A binder at this site has to satisfy two kinds of chemistry at once: the backbone hydrogen bonds of an exposed strand edge, and a neighbouring helix whose greasy side chains are fringed with charges. The target is a Roadblock/LAMTOR2 domain-containing protein from Nitrospirota. All structures and binding outcomes here are computed, and none has been measured.

Target sequence: MPFSDILKEVVHGTEGALGALIVGLDGIPVEEYSVNKETDLQSMTVEFSSLLKEIEKGSQAAQLGTTREVTVIAEKAMIMLRRLNEEYFFVLIINPDGNFGKGRFLLRMSVPKLLKEF

Starting minibinder, 69 residues: DALLPVIIEFENVDDVEGLIRLAEWVFKFLRRKGYNVKITVIVFDDDGDVATTVEVEGELDNYVVRVRQ

Structure prediction before any mutation:
Amino acid sequence: MPFSDILKEVVHGTEGALGALIVGLDGIPVEEYSVNKETDLQSMTVEFSSLLKEIEKGSQAAQLGTTREVTVIAEKAMIMLRRLNEEYFFVLIINPDGNFGKGRFLLRMSVPKLLKEF
Amino acid sequence: DALLPVIIEFENVDDVEGLIRLAEWVFKFLRRKGYNVKITVIVFDDDGDVATTVEVEGELDNYVVRVRQ
Repeated sequence: MPFSDILKEVVHGTEGALGALIVGLDGIPVEEYSVNKETDLQSMTVEFSSLLKEIEKGSQAAQLGTTREVTVIAEKAMIMLRRLNEEYFFVLIINPDGNFGKGRFLLRMSVPKLLKEF
Repeated sequence: DALLPVIIEFENVDDVEGLIRLAEWVFKFLRRKGYNVKITVIVFDDDGDVATTVEVEGELDNYVVRVRQ
């Protein structure tokens, strides 16, 4: 199953989802999908990657290893970032009134599927 | 500026001092970028229950760290 099909499956299965991405710490998306409403995924990827990079630096400096999941709760979106491997994260972006629980579940269930495509 | 919650999750980490250092690190980074931020680091145990919470919020020169186990 290609990355794009998996991203679409998670986004369409999640009420209120705005989009999903596979992104590295450098901020370059491997894949992305958005539902064309109130989504500026490109500007978000710069902010996400900067934050993720800094969290990884802090975690290594604190001898905690790698982070598994990061959640940012903003006024217009909740952003969930789940680690796929050492280099990449799966990012799900949901409206604040969307179904976070289902989104989080589908995001986590997609990780094995995504790892097969590397 | 409105408060920006940032939640960082781990499993089975028992180094509370390390969790505090991470929370402070991320807090200072985002504060220096101009965000009004609250950092929460949450550690889950094998059963999926919260084992440890570290929270940081406030100003760069006057912030509070709260630890709950």

The binder's first strand pairs with the target's edge, and its first helix lies against the target's helix. Each mutant is made from the running best, initially the starting design. Target residues are always identified as such; all others belong to the binder.

Q: Phe10, in the first strand, rests against target Leu64 and Thr67. Would F10N be a step backward?

A: Yes, predicted binding worsens. Asn10 only grazes target Thr66 and Thr67, so a small polar amide probably cannot fill the ring's space.

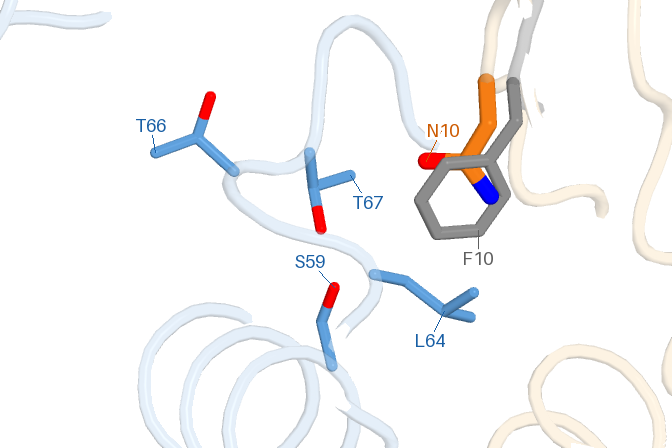
F10N near target Ser59, Leu64, Thr66 and Thr67, with the old side chain gray, the new one orange and target residues blue. Here and below, any dashes link polar atoms that lie close in one sampled model; the text counts only contacts that most of the models share.

Q: Glu9 pairs its backbone with the like-charged target Glu69 and forms a salt bridge with target Arg104. How does E9H change affinity?

A: It probably leaves it unchanged, by prediction, and is not kept. His9 retains the backbone bond, and Phe29 gains contact with target Leu51. Losing an attraction and a repulsion together may roughly cancel.

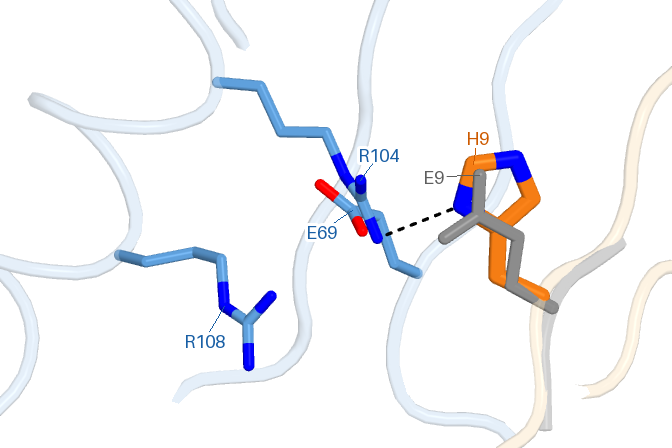
E9H near target Glu69, Arg104 and Arg108.

Q: Leu30, in the first helix, touches target Leu51. What would you expect from L30F?

A: Expect weaker binding. Phe30 touches the same residue, so the contacts do not explain the decline.

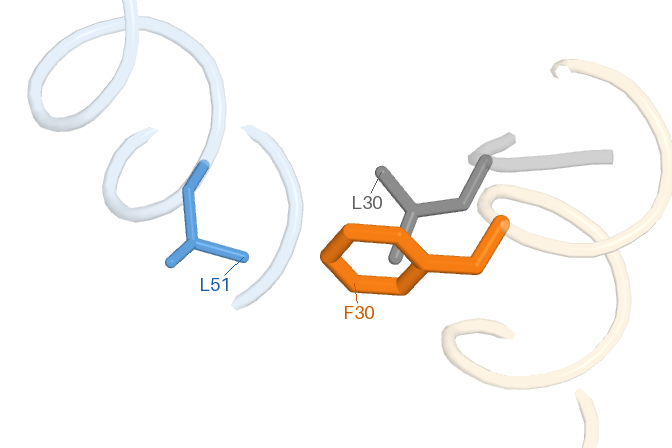
L30F beside target Leu51.

Q: Loop residue Asp15 grazes target Ala62 and Leu64, while helix residue Leu22 sits against target Gly58, Ser59 and Leu64. Does D15I with L22V improve binding, or is it a liability?

A: It is a severe predicted liability, leaving no reliable binding geometry. Valine may be too short to replace leucine, but either replacement could be responsible.

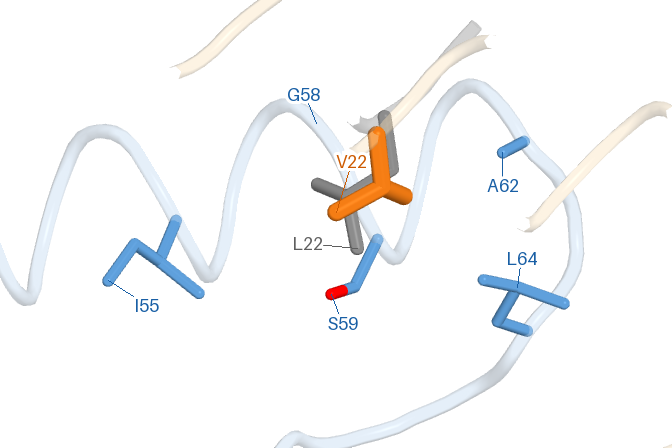
L22V near target Gly58, Ser59 and Leu64.

Q: Gly18, in the helix, lies just within reach of target Ala62 and Leu64. Imagine a mutant differing only by G18Y. How would its affinity compare?

A: Its predicted affinity is far lower, and the binder cannot be placed with confidence. There is probably no room for a large ring where the two proteins approach.

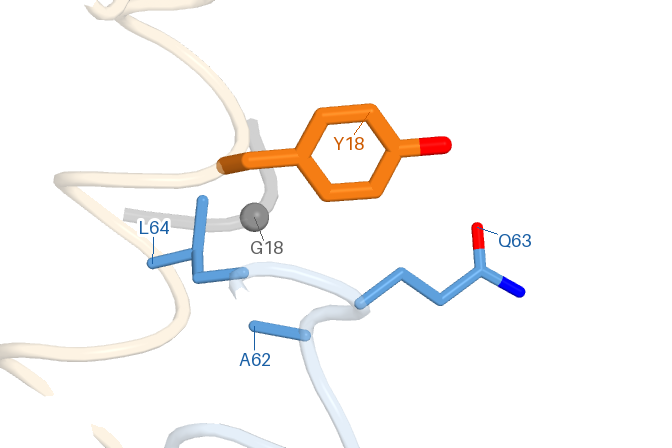
G18Y near target Ala62, Gln63 and Leu64.

Q: Strand residue Glu11 lies along target Arg68 and forms a salt bridge with it. Compared with the running best, does E11Y improve binding?

A: No, predicted binding declines. Tyr11 hydrogen-bonds to target Arg108, which apparently does not repay the lost charge pair and packing.

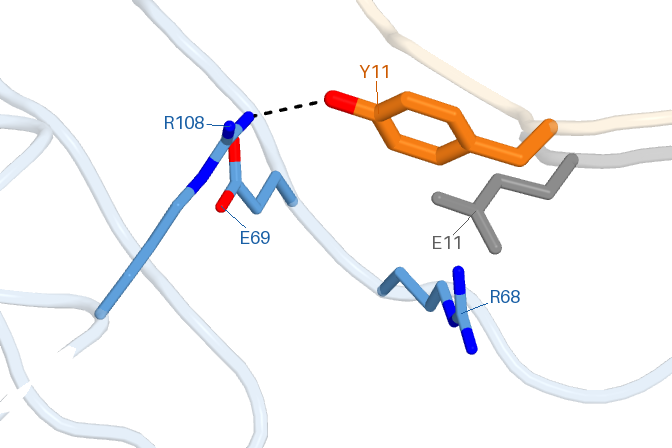
E11Y near target Arg68, Glu69 and Arg108.

Q: Phe10 and Leu19 contact target Leu64, Gly18 grazes it, and Arg21 hydrogen-bonds to the backbone of target Ala62. Would F10N, G18Q, L19F and R21L together be a step backward?

A: Yes, predicted binding worsens sharply, with no convincing complex. F10N is unfavorable alone, and three helix replacements facing the same patch may compound the loss.

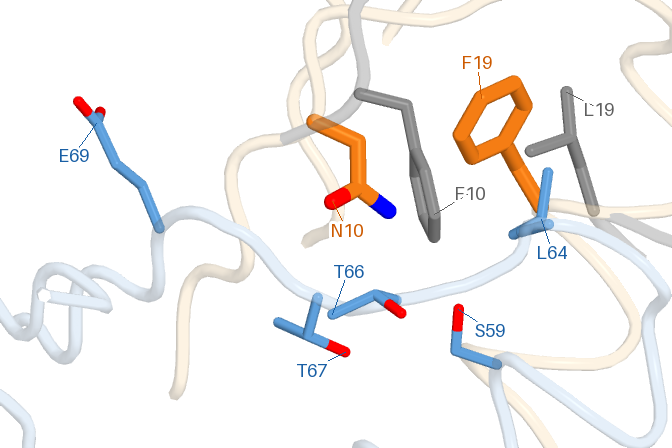
F10N and L19F near target Ser59, Leu64 and Thr67.

Q: In the helix, Leu19 touches target Leu64 and Val26 touches target Ile55. How does L19K with V26L change affinity?

A: It probably lowers it greatly, as no dependable pose is predicted. A charge beside a greasy patch or crowding at position 26 could each be the cause.

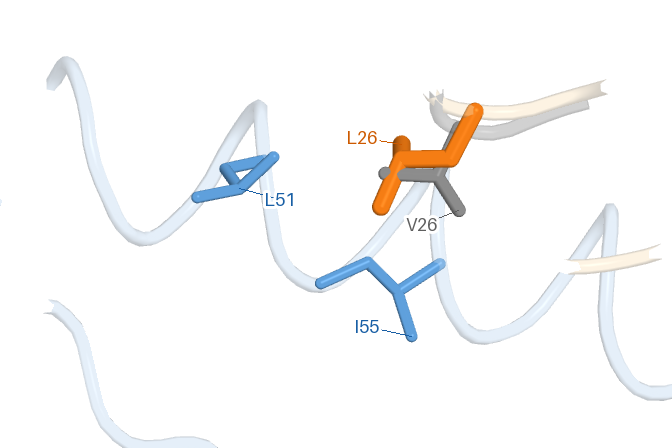
V26L near target Leu51 and Ile55.

Q: Leu4 contacts target Val72 and Ala74, Glu9 bridges to target Arg104, and Phe10 and, faintly, Gly18 meet target Leu64. What would you expect from L4V, E9K, F10I and G18M together?

A: Expect much weaker binding, with no settled placement. Lysine near arginine, a missing ring and added bulk at position 18 are all plausible causes that this mutant cannot separate.

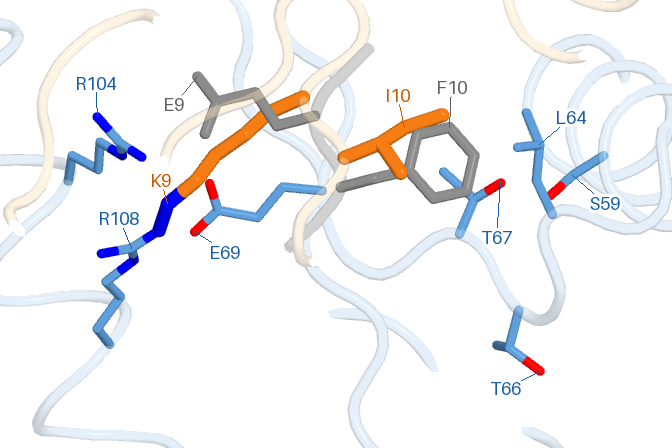
E9K and F10I near target Leu64, Thr67, Glu69 and Arg104.

Q: Ala2, in the opening loop, touches target Glu75. Does A2P improve binding, or is it a liability?

A: It improves predicted binding and joins the running best. Pro2 keeps the same contact, so the gain may come from its ring stiffening the backbone just before the strand.

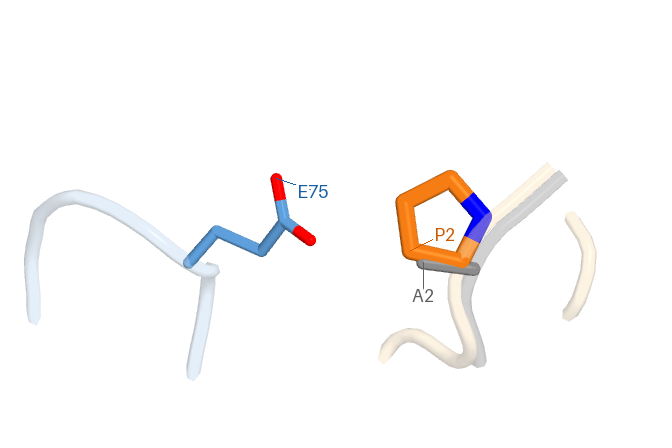
A2P beside target Glu75.

Q: Phe10 now rests against target Leu64, Thr66 and Thr67. Imagine a mutant differing only by F10Y. How would its affinity compare?

A: Its predicted affinity is higher, and F10Y is carried forward. Tyr10 still contacts target Leu64 and Thr67 and adds hydrogen bonds to target Ser59 and Thr67. The ring likely preserves the packing that asparagine loses, while delivering a hydroxyl to polar partners.

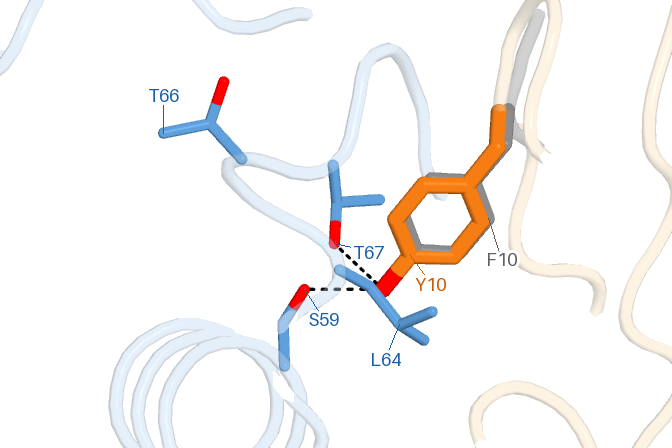
F10Y near target Ser59, Leu64, Thr66 and Thr67.

Q: Leu22 nestles against target Gly58, Ser59 and Leu64. Compared with the running best, does L22W improve binding?

A: No, predicted binding declines steeply, and no trustworthy pose emerges. Tryptophan is probably too bulky to fit between the two helices.

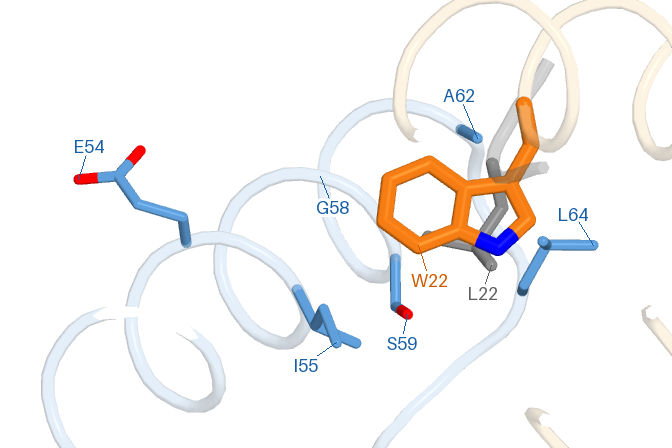
L22W near target Ile55, Gly58, Ser59 and Leu64.

Q: Lys33, late in the helix, forms a salt bridge with target Glu47. Would K33R be a step backward?

A: No, the prediction is more like standing still, and lysine stays. Arg33 loses the bridge and merely brushes target Ser50, suggesting that this charge pair contributes little.

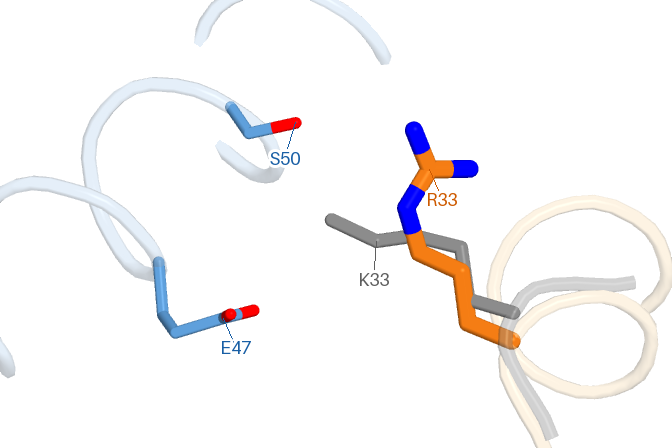
K33R near target Glu47 and Ser50.

Q: Leu19 touches target Leu64. Trp25, also in the helix, hydrogen-bonds to target Glu54 and covers target Lys57, Gly58 and Ala61. How does L19S with W25R change affinity?

A: It raises predicted affinity, and both replacements are kept. Ser19 hardly reaches target Leu64, while Arg25 forms a salt bridge with target Glu54 and still lies against target Lys57 and Gly58. Ile7, Ile8 and Tyr10 gain packing with target Thr71, Val70 and Ser59 respectively, and Leu22 loses it with target Ser59. The new charge pair is a plausible reason, though neither replacement is tested alone.

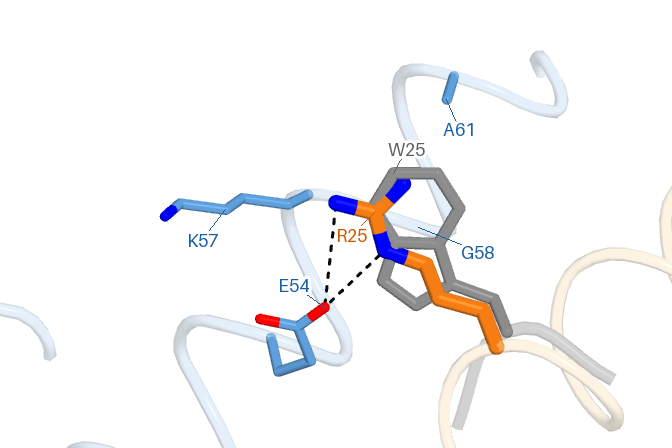
W25R near target Glu54, Lys57, Gly58 and Ala61.

Q: Tyr10 hydrogen-bonds to target Ser59 and Thr67, Ser19 grazes target Leu64, and Arg25 and Lys33 pair with target Glu54 and Glu47. What would you expect from Y10R, S19N, R25V and K33R together?

A: Expect far weaker binding, with no credible complex. K33R alone is about neutral, so suspicion falls mainly on losing the tyrosine and the Arg25 bridge.

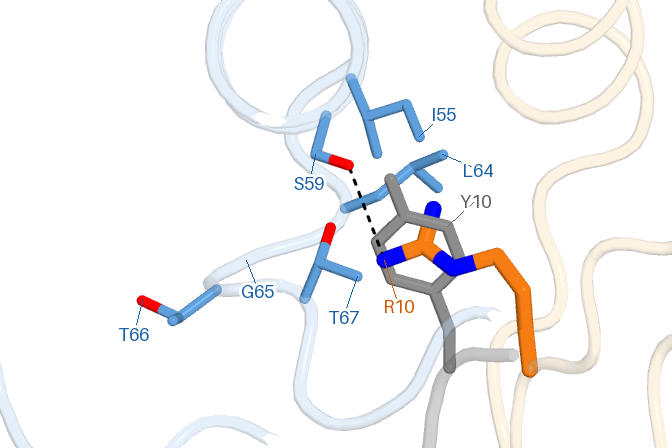
Y10R near target Ser59, Leu64 and Thr67.

Q: Lys33 still pairs with target Glu47. With Ser19 and Arg25 in place, does K33R alone improve binding, or is it a liability?

A: Neither; it is predicted to be neutral and is not kept. Arg33 makes no lasting contact with the target, again suggesting a dispensable bridge.

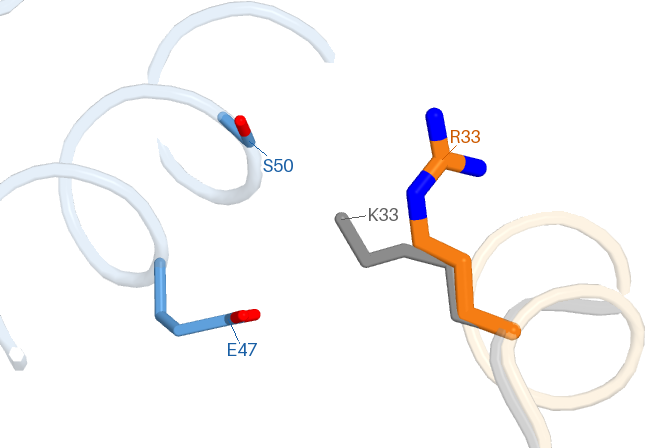
K33R beside target Glu47 and Ser50.

Q: Loop residue Val13 touches target Leu64, and Val26 touches target Ile55. Imagine a mutant differing only by V13A and V26F. How would its affinity compare?

A: Its predicted affinity is far lower, and its placement is uncertain. Both mutants that enlarge Val26 fare badly, which suggests crowding, but each carries a second replacement that could be to blame.

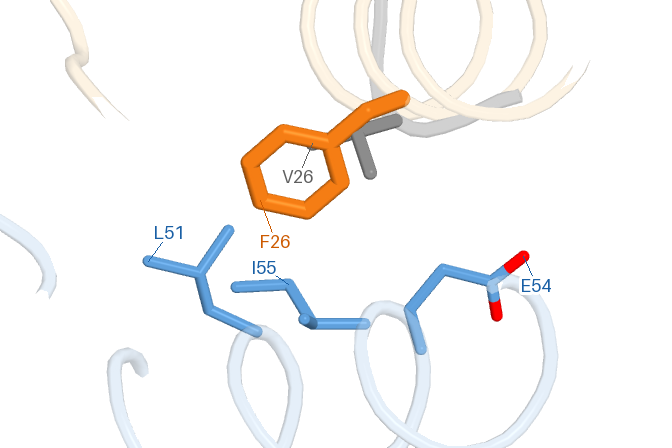
V26F near target Leu51, Glu54 and Ile55.

Q: Leu4, in the first strand, contacts target Val72 and Ala74. Ala51, Thr52 and Glu57, in the third strand, have no persistent contact with the target. Compared with the running best, do L4I, A51V, T52I and E57F together improve binding?

A: Yes, predicted binding improves, and all four are kept. Ile4 retains only target Ala74, the other three still make no stable contact, and Asp15 now rests against target Leu64. The contacts do not clearly explain the gain; these strand-favoring side chains may steady the binder's own sheet.

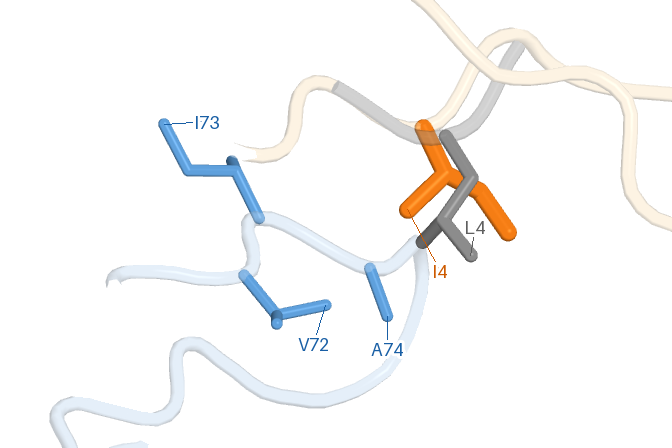
L4I near target Val72, Ile73 and Ala74.

Q: Strand residue Ile7 touches target Thr71 and pairs with its backbone, while helix residue Phe29 lies against target Ser50 and Glu54. Would I7F with F29Y be a step backward?

A: No, predicted binding holds about level, and neither is kept. Phe7 adds contact with target Ile73, Tyr29 trades target Ser50 for target Leu51, and Lys33 loses a hydrogen bond to target Ser50. Gains and losses may balance.

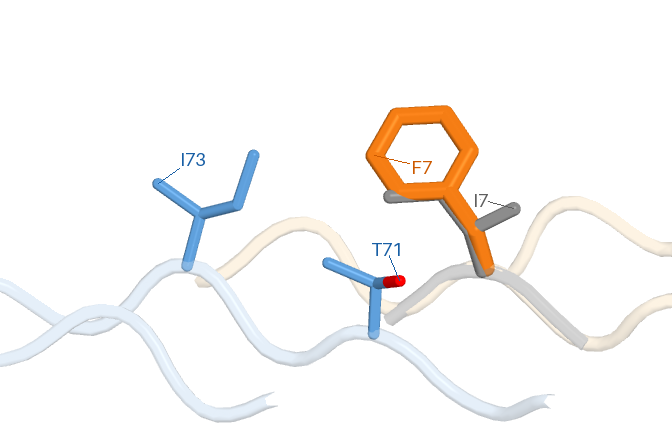
I7F near target Thr71 and Ile73.

The best design overall carries A2P, L4I, F10Y, L19S, W25R, A51V, T52I and E57F. It has a confidently modelled interface and is predicted to bind far better than the start.

Final sequence: DPLIPVIIEYENVDDVEGSIRLAERVFKFLRRKGYNVKITVIVFDDDGDVVITVEVFGELDNYVVRVRQ

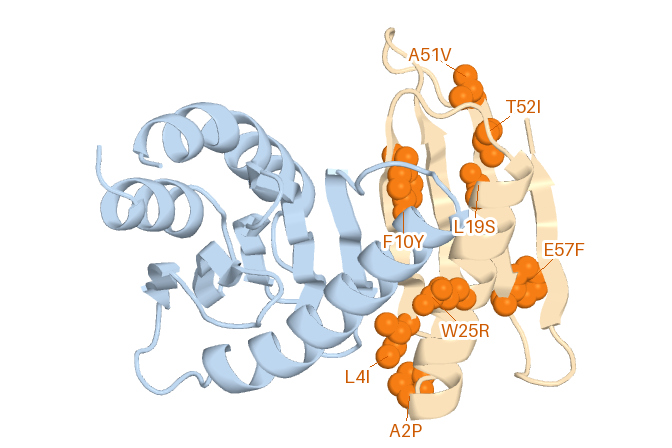
The final complex, with the target pale blue, the binder pale orange and side chains that differ from the start as orange spheres.

The predictions favor a binder whose strand pairs with the target's edge through the backbone at positions 5, 7 and 9, preceded by proline at 2. They favor tyrosine at 10, covering target Leu64 while hydrogen-bonding to target Ser59 and Thr67, and glutamate at 11 opposite target Arg68. Along the helix, they favor glycine at 18 and moderate aliphatic side chains at 22, 26 and 30. Arginine at 25, facing target Glu54, does well alongside serine at 19, as does isoleucine at 4 alongside a more hydrophobic third strand.

Positions 9 and 33, and 7 and 29 as a pair, tolerate some change without predicted gain. The predictions argue against removing the ring at 10, giving up the charge pair at 11, or placing large aromatic rings at 18, 22, 30 and possibly 26.